Reshaping a nanobody against a DUF2262 protein

The target is a DUF2262 domain-containing protein from Capnocytophaga, possibly a single domain of it: MKSLQLTDLKKHETLPNSYQVSLAYKGRKVDLILDNYAYSLQQLLETANNLLVSLPDMDSKARRYLAQENIERFNTCREQQQEPTVSEEYLEHAMQLSAIQLFDESIDFYYHLNCDKDYQLIVEVDLLRGYKNPTFRQWFADAQVENKYLKKVTSFLKKVFKGK

The starting binder is a nanobody of 122 residues: QVQLAESGGGLVQAGGSLRLSCAASGRTSSLHVMGWFRQAPGKERDFVAGIYLRSGSTYYADSVKGRFTITRDNYKNTLYLQMDSLKPEDTAVYYCKGTKIFIAVGLYEEVWGQGTLVTVSS

Modelled complex:
Amino acid sequence: MKSLQLTDLKKHETLPNSYQVSLAYKGRKVDLILDNYAYSLQQLLETANNLLVSLPDMDSKARRYLAQENIERFNTCREQQQEPTVSEEYLEHAMQLSAIQLFDESIDFYYHLNCDKDYQLIVEVDLLRGYKNPTFRQWFADAQVENKYLKKVTSFLKKVFKGK
Amino acid sequence: QVQLAESGGGLVQAGGSLRLSCAASGRTSSLHVMGWFRQAPGKERDFVAGIYLRSGSTYYADSVKGRFTITRDNYKNTLYLQMDSLKPEDTAVYYCKGTKIFIAVGLYEEVWGQGTLVTVSS
Repeated sequence: MKSLQLTDLKKHETLPNSYQVSLAYKGRKVDLILDNYAYSLQQLLETANNLLVSLPDMDSKARRYLAQENIERFNTCREQQQEPTVSEEYLEHAMQLSAIQLFDESIDFYYHLNCDKDYQLIVEVDLLRGYKNPTFRQWFADAQVENKYLKKVTSFLKKVFKGK
Repeated sequence: QVQLAESGGGLVQAGGSLRLSCAASGRTSSLHVMGWFRQAPGKERDFVAGIYLRSGSTYYADSVKGRFTITRDNYKNTLYLQMDSLKPEDTAVYYCKGTKIFIAVGLYEEVWGQGTLVTVSS
């Protein structure tokens, strides 16, 4: 995977201080989001390029973690809908990395899983123990929300402010 | 990962002023929005003021516009609410909220402080 340069980045359409680039990864598009706040954009880019070197291994480990965390809940839902249960291995390989959000000290991986409906899974990747020994904490595992929402950030911010 | 602690509440006479503080610790750079909410006895928690941290844009409930000012100290990771011209109706527990936005999908997670009591006597 080629090293990213500053010239590869596009400003996010609606969110200030956010930049993005589309990556080709395993024959799919993955959106990398650099969320520039306290760190310089150059520092975030350097972190991103280091992450990309280890991305296949981290992706594999993250999907294994998510499969373990979600297999019981997922199969319970499938049985209620009269669908066959799946293995952890099946679930692990059915997840598709769709985005990476990088901001200062935090890294989030976003996964799309299409089964009986579209699921969005989000995991924090912790590199305190180095790139070869990542640890994970699930933020979110729910039905996918349509991405059109971010194109109208003022409406989204009203919801966030109002709690509704 | 993020902890919020409010301070600065107390008893004040109508027409007076108070300044609330919300100290943020932990992975605070992940927050996109911070804000103040309040809850009077027997009522629901209501929005007071908010700030989008990346741009500094501020938002206020109509009931506090012109009287309250939200600010942030970037060096101290502290959110402030300056409350002027206080009224008995402003009596409530005031809560600080922080919000992380998952930008690619437009979802968010919230963290709340424990609250600080403001009492405005007539």

The site takes in target strands bearing Asp108, Tyr110 and Glu124, neighbouring loops, and a helical stretch bearing Phe156, Leu157, Val160 and Phe161. Numbering runs sequentially along each chain, without an antibody scheme, and CDR1, CDR2 and CDR3 are the nanobody's binding loops. Every structure and outcome here is computed, and none is confirmed by experiment. Each round changes the working design, meaning the best binder so far.

Suppose we begin by introducing Thr99Val in CDR3. What happens to binding?

Prediction: Binding increases. The starting nanobody cannot be placed reliably on the target, whereas this variant can. Val99 makes no consistent target contact, so the contacts do not explain the gain; trading a hydroxyl for a methyl may help the loop settle. We carry Val99 forward.

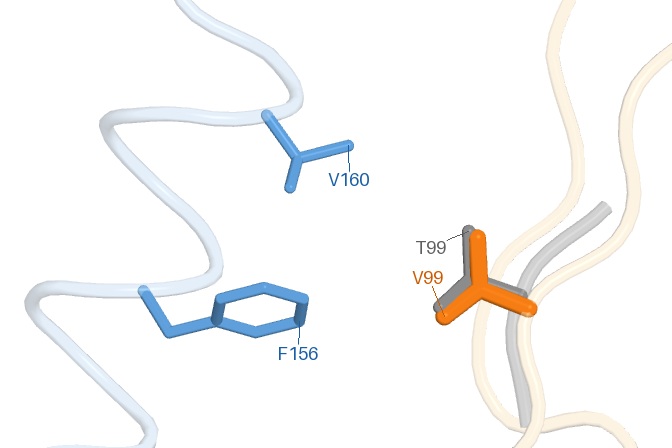
Thr99Val, with the old side chain in gray, the new one in orange, and target Phe156 and Val160 in blue. Each close-up shows one of several predicted models, with close polar atoms joined by dashes; the text goes by what most predictions agree on, which may be fewer bonds.

How does Tyr52Lys, in CDR2, stack up against the working design?

Prediction: Far behind it. Tyr52 rests against target Pro16 and Leu157, and with lysine no dependable pose emerges. A flexible, charged chain is probably a poor substitute for a broad ring against these nonpolar residues. Tyr52 stays.

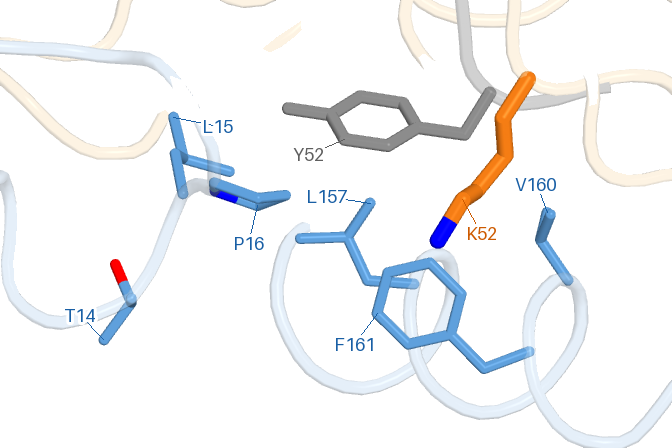
Tyr52Lys, shown with target Leu15, Pro16, Leu157 and Phe161.

Can you tell me whether Val33Ser, in CDR1, loses or gains affinity?

Prediction: It loses a great deal. Val33 lies against target Phe161, while the serine variant has no well-defined placement. Serine is both smaller and more polar, and either property could matter beside an aromatic ring. We keep valine.

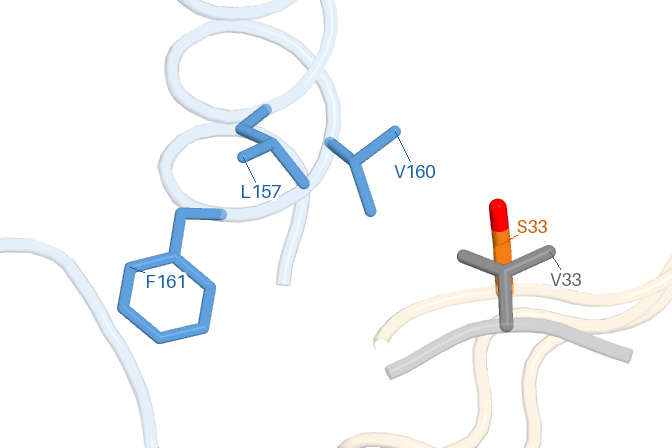
Val33Ser, shown with target Leu157, Val160 and Phe161.

Does Ala104Asp, in CDR3, do anything to binding at all?

Prediction: Yes, it weakens it sharply. The alanine methyl sits against target Tyr110, and with aspartate the complex becomes uncertain. The likely cost is stripping water from a charged group in a largely nonpolar spot. The change is dropped.

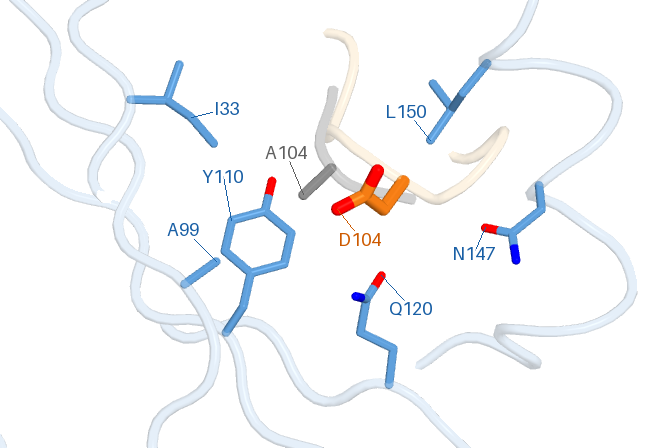
Ala104Asp, shown with target Ile33, Ala99, Tyr110 and Leu150.

Say we put Tyr59Arg into CDR2. What happens to binding?

Prediction: Binding decreases. Tyr59 meets target Phe161, and the arginine variant cannot be positioned with confidence. That phenylalanine seems to prefer a neutral aromatic neighbour to a charged one, so Tyr59 remains.

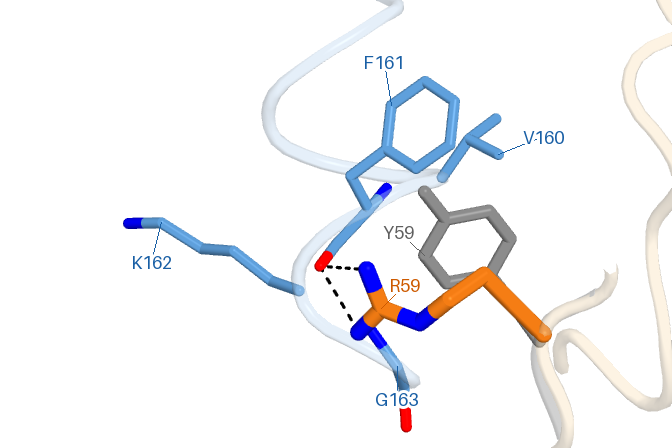
Tyr59Arg, shown with target Val160, Phe161 and Lys162.

How does Phe102Trp, in CDR3, compare with the working design?

Prediction: It falls behind. Phe102 nestles among target Asp108, Tyr110, Ile122 and Trp139. Tryptophan is also aromatic, yet it yields no reliable pose, which suggests its larger ring system fits this space poorly. We keep Phe102.

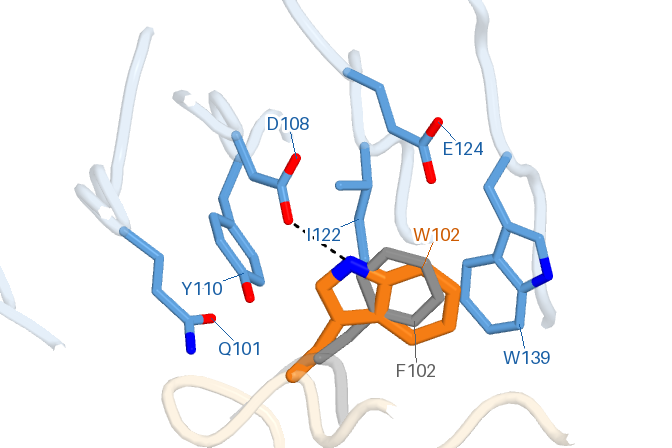
Phe102Trp, shown with target Asp108, Tyr110, Ile122 and Trp139.

Would you expect Lys100Leu, in CDR3, to gain or lose affinity?

Prediction: It loses heavily. Lys100 lies along target Phe103 and forms salt bridges with target Asp108 and Glu124. Leucine offers hydrocarbon but no charge, and the placement becomes unreliable, plausibly because those acids lose their partner. Lysine stays.

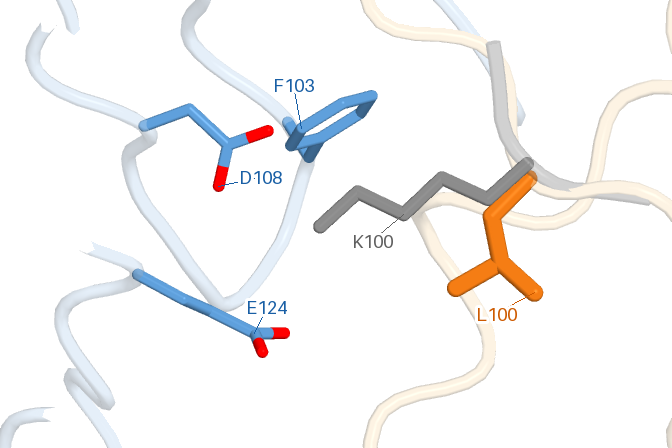
Lys100Leu, overlaid on the working design's pose, with target Phe103, Asp108 and Glu124.

Does Lys100Glu, at the same position, make any difference?

Prediction: Yes, it greatly weakens binding, again leaving no trustworthy pose. Glutamate would bring negative charge up to target Asp108 and Glu124. With both neutral and acidic replacements faring badly, the positive charge appears to matter, and we retain Lys100.

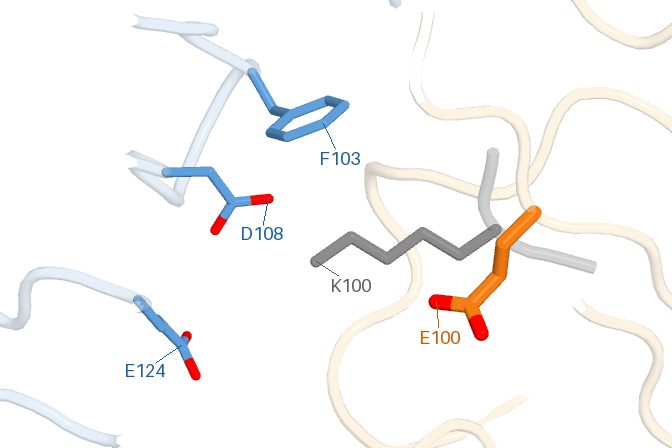
Lys100Glu, shown with target Phe103, Asp108 and Glu124.

Now we introduce Gly50Ala and Ser55Gly together in CDR2. What happens to binding?

Prediction: Binding stays about where it is. Gly50 grazes target Phe161, whereas Ala50 has no lasting contact, and position 55 trades a faint touch on target Pro16 for one on Asn17. Meanwhile target Phe161 gains binder Tyr52 as a partner and loses binder Phe47. These exchanges may simply balance, and neither change is kept.

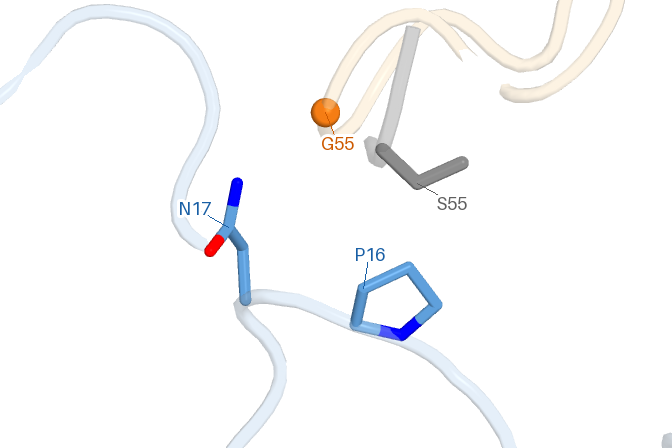
Ser55Gly, shown with target Pro16 and Asn17.

Where does a variant with both Ile101Ala and Ala104Val, in CDR3, stand against the working design?

Prediction: Far behind it. In the working design, Ile101 leans on target Phe156 and hydrogen bonds through its backbone to target Gln101, while Ala104 meets target Tyr110. The variant has no convincing pose. One side chain shrinks as the other grows, and this round alone cannot assign the blame. The pair is set aside.

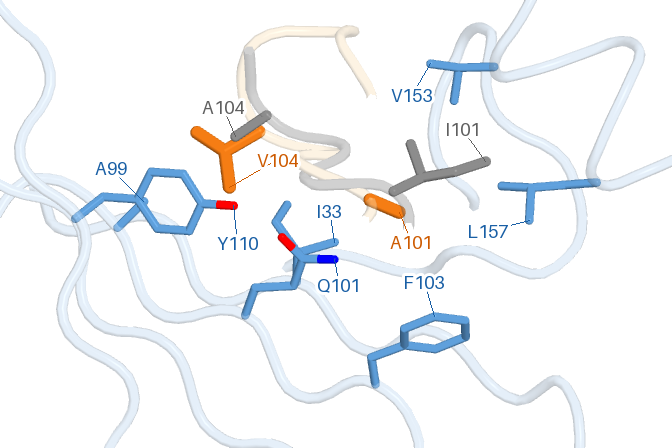
Ile101Ala and Ala104Val, shown with target Ala99, Gln101, Tyr110 and Leu157.

Can you say whether Phe102Gln gains or loses affinity?

Prediction: It loses a lot. Glutamine puts a polar amide in place of the ring that sits among target Tyr110, Ile122 and Trp139, and no firm pose remains. Taken with the tryptophan result, this suggests a need for both nonpolar surface and a particular size. Phe102 stays.

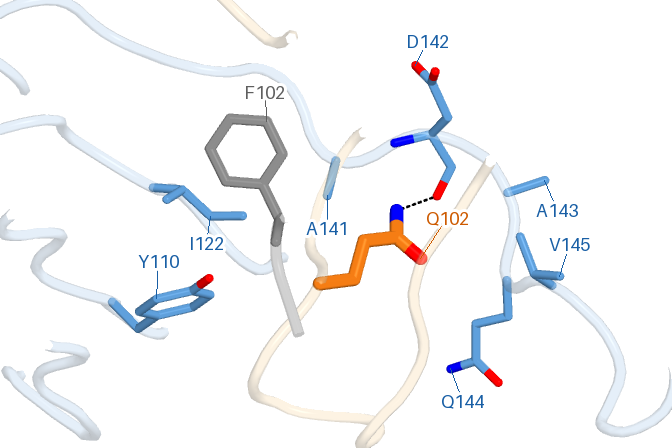
Phe102Gln, shown with target Tyr110, Ile122 and Ala141 through Val145.

Does Ala104Val on its own do anything to binding?

Prediction: Yes, it strengthens it. Valine keeps the contact with target Tyr110 and also reaches target Ala99, apparently filling nonpolar space that would not suit aspartate. This points to Ile101Ala as the damaging half of the earlier pair. Val104 joins the working design.

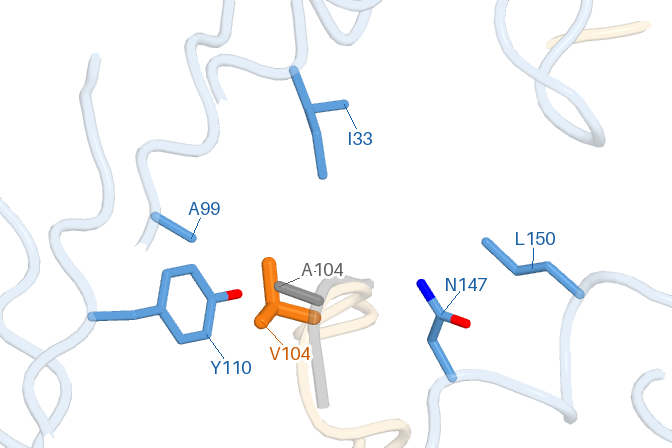
Ala104Val, shown with target Ile33, Ala99, Tyr110 and Leu150.

Suppose we return to CDR1 with Val33Ala. What happens to binding?

Prediction: Binding stays roughly put. Alanine still meets target Phe161, although binder His32 loses its contact with target Asp35, and binder Ile101 its backbone hydrogen bond to target Gln101. Since a small side chain is tolerated, serine's trouble is probably its polarity. The working design is unchanged.

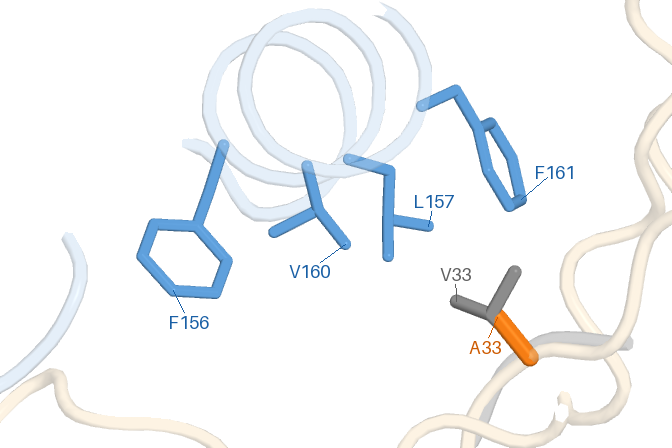
Val33Ala, shown with target Phe156, Leu157, Val160 and Phe161.

How do Arg27Ile and Val33Ala together, both in CDR1, measure up against the working design?

Prediction: Far ahead of it. Arg27 touches target Ser106 and forms salt bridges with target Glu124 and Asp126, but it also sits near the like charge of target Arg137. Ile27 gives up the bridges and lies against target Ser106, Glu124, Asp126 and Leu128. Ala33 meets target Leu157 as well as Phe161. Elsewhere, binder Ile103 gains a backbone-to-backbone hydrogen bond with target Leu150 and binder Leu107 reaches target Trp139, while binder Tyr59 leaves target Leu157.

Because Val33Ala alone is neutral, the gain probably comes from Arg27Ile, possibly in cooperation with it. Snug packing and relief from repulsion may outweigh the lost salt bridges. Both changes are carried forward.

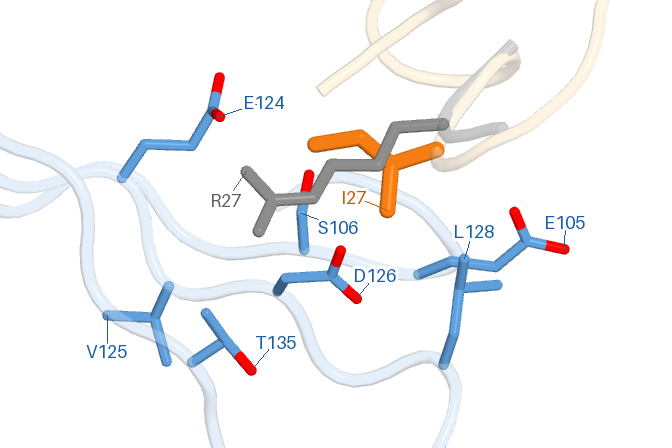
Arg27Ile, shown with target Ser106, Glu124, Asp126 and Leu128.

Would you say Gly106Glu, in CDR3, loses or gains affinity?

Prediction: It loses affinity. Gly106 only brushes target Lys148 and Phe156. Glutamate makes contact with target Leu150, but binder Val104 loses its contact with target Tyr149. The added side chain may nudge the loop out of position, and leucine offers its charge nothing. Gly106 stays.

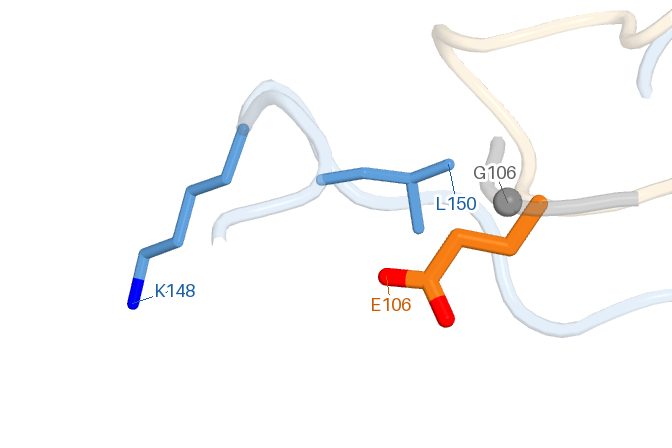
Gly106Glu, shown with target Lys148 and Leu150.

Does Gly26Ala, in CDR1, affect binding at all?

Prediction: Yes, it weakens it severely. Gly26 scarcely reaches target Leu128, yet the alanine variant has no dependable placement. So faint a contact does not explain the loss; the loop may need a backbone shape that glycine adopts more easily. We keep Gly26.

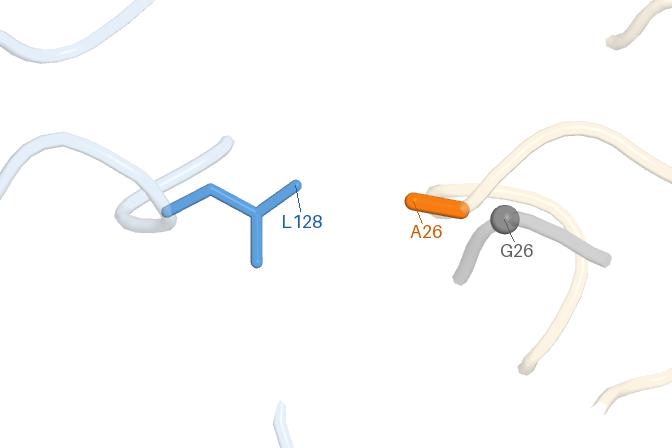
Gly26Ala, shown with target Leu128.

Say we introduce Leu107Thr in CDR3. What happens to binding?

Prediction: Binding decreases. Leu107 rests on target Trp139 and Val145, whereas threonine only skims Trp139. Binder Ile103 also loses its backbone bond with target Leu150, and binder Val104 its contact with target Tyr149. Leucine's longer nonpolar reach seems to brace this part of the loop, so it stays.

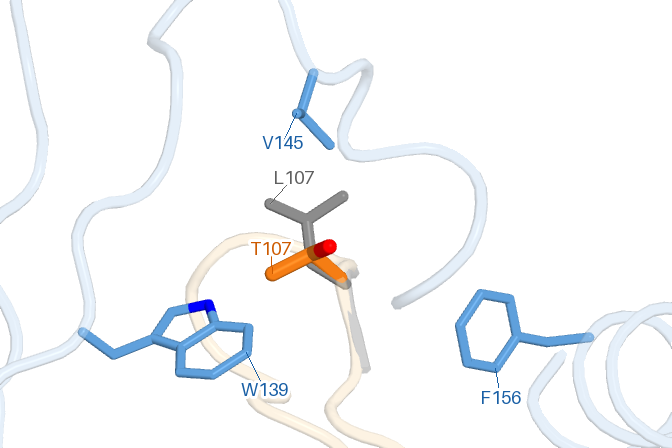
Leu107Thr, shown with target Trp139, Val145 and Phe156.

The best design overall carries Arg27Ile, Val33Ala, Thr99Val and Ala104Val. Its interface is modelled with confidence, and it is predicted to bind far better than the start.

Its sequence is: QVQLAESGGGLVQAGGSLRLSCAASGITSSLHAMGWFRQAPGKERDFVAGIYLRSGSTYYADSVKGRFTITRDNYKNTLYLQMDSLKPEDTAVYYCKGVKIFIVVGLYEEVWGQGTLVTVSS

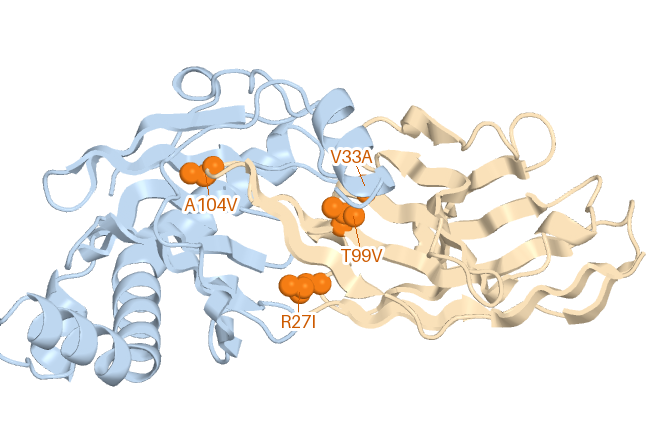
The whole final complex, with the target in pale blue, the binder in pale orange, and side chains that differ from the start as orange spheres.

So what does this target want from a binder? The predictions favor a largely nonpolar CDR3 with a well-placed positive charge, Lys100, facing target Asp108 and Glu124. They favor the bulk of Ile101 against the target helix, phenylalanine at 102 among target Tyr110, Ile122 and Trp139, a compact branched Val104 by target Ala99 and Tyr110, and Leu107 reaching target Trp139 and Val145. Valine is also preferred to threonine at 99, where it meets target Val160 in the final complex.

In the other loops, they favor the rings of binder Tyr52 and Tyr59 and a small nonpolar residue at 33, gathered around target Leu157 and Phe161. At binder position 27, alongside Ala33, isoleucine is favored over arginine despite the nearby target acids.

The predictions argue against polar or charged replacements at these nonpolar contacts, against removing or reversing the charge at binder position 100, and against enlarging the ring at 102. They also favor leaving binder Gly26 and Gly106 alone, even though both hardly touch the target.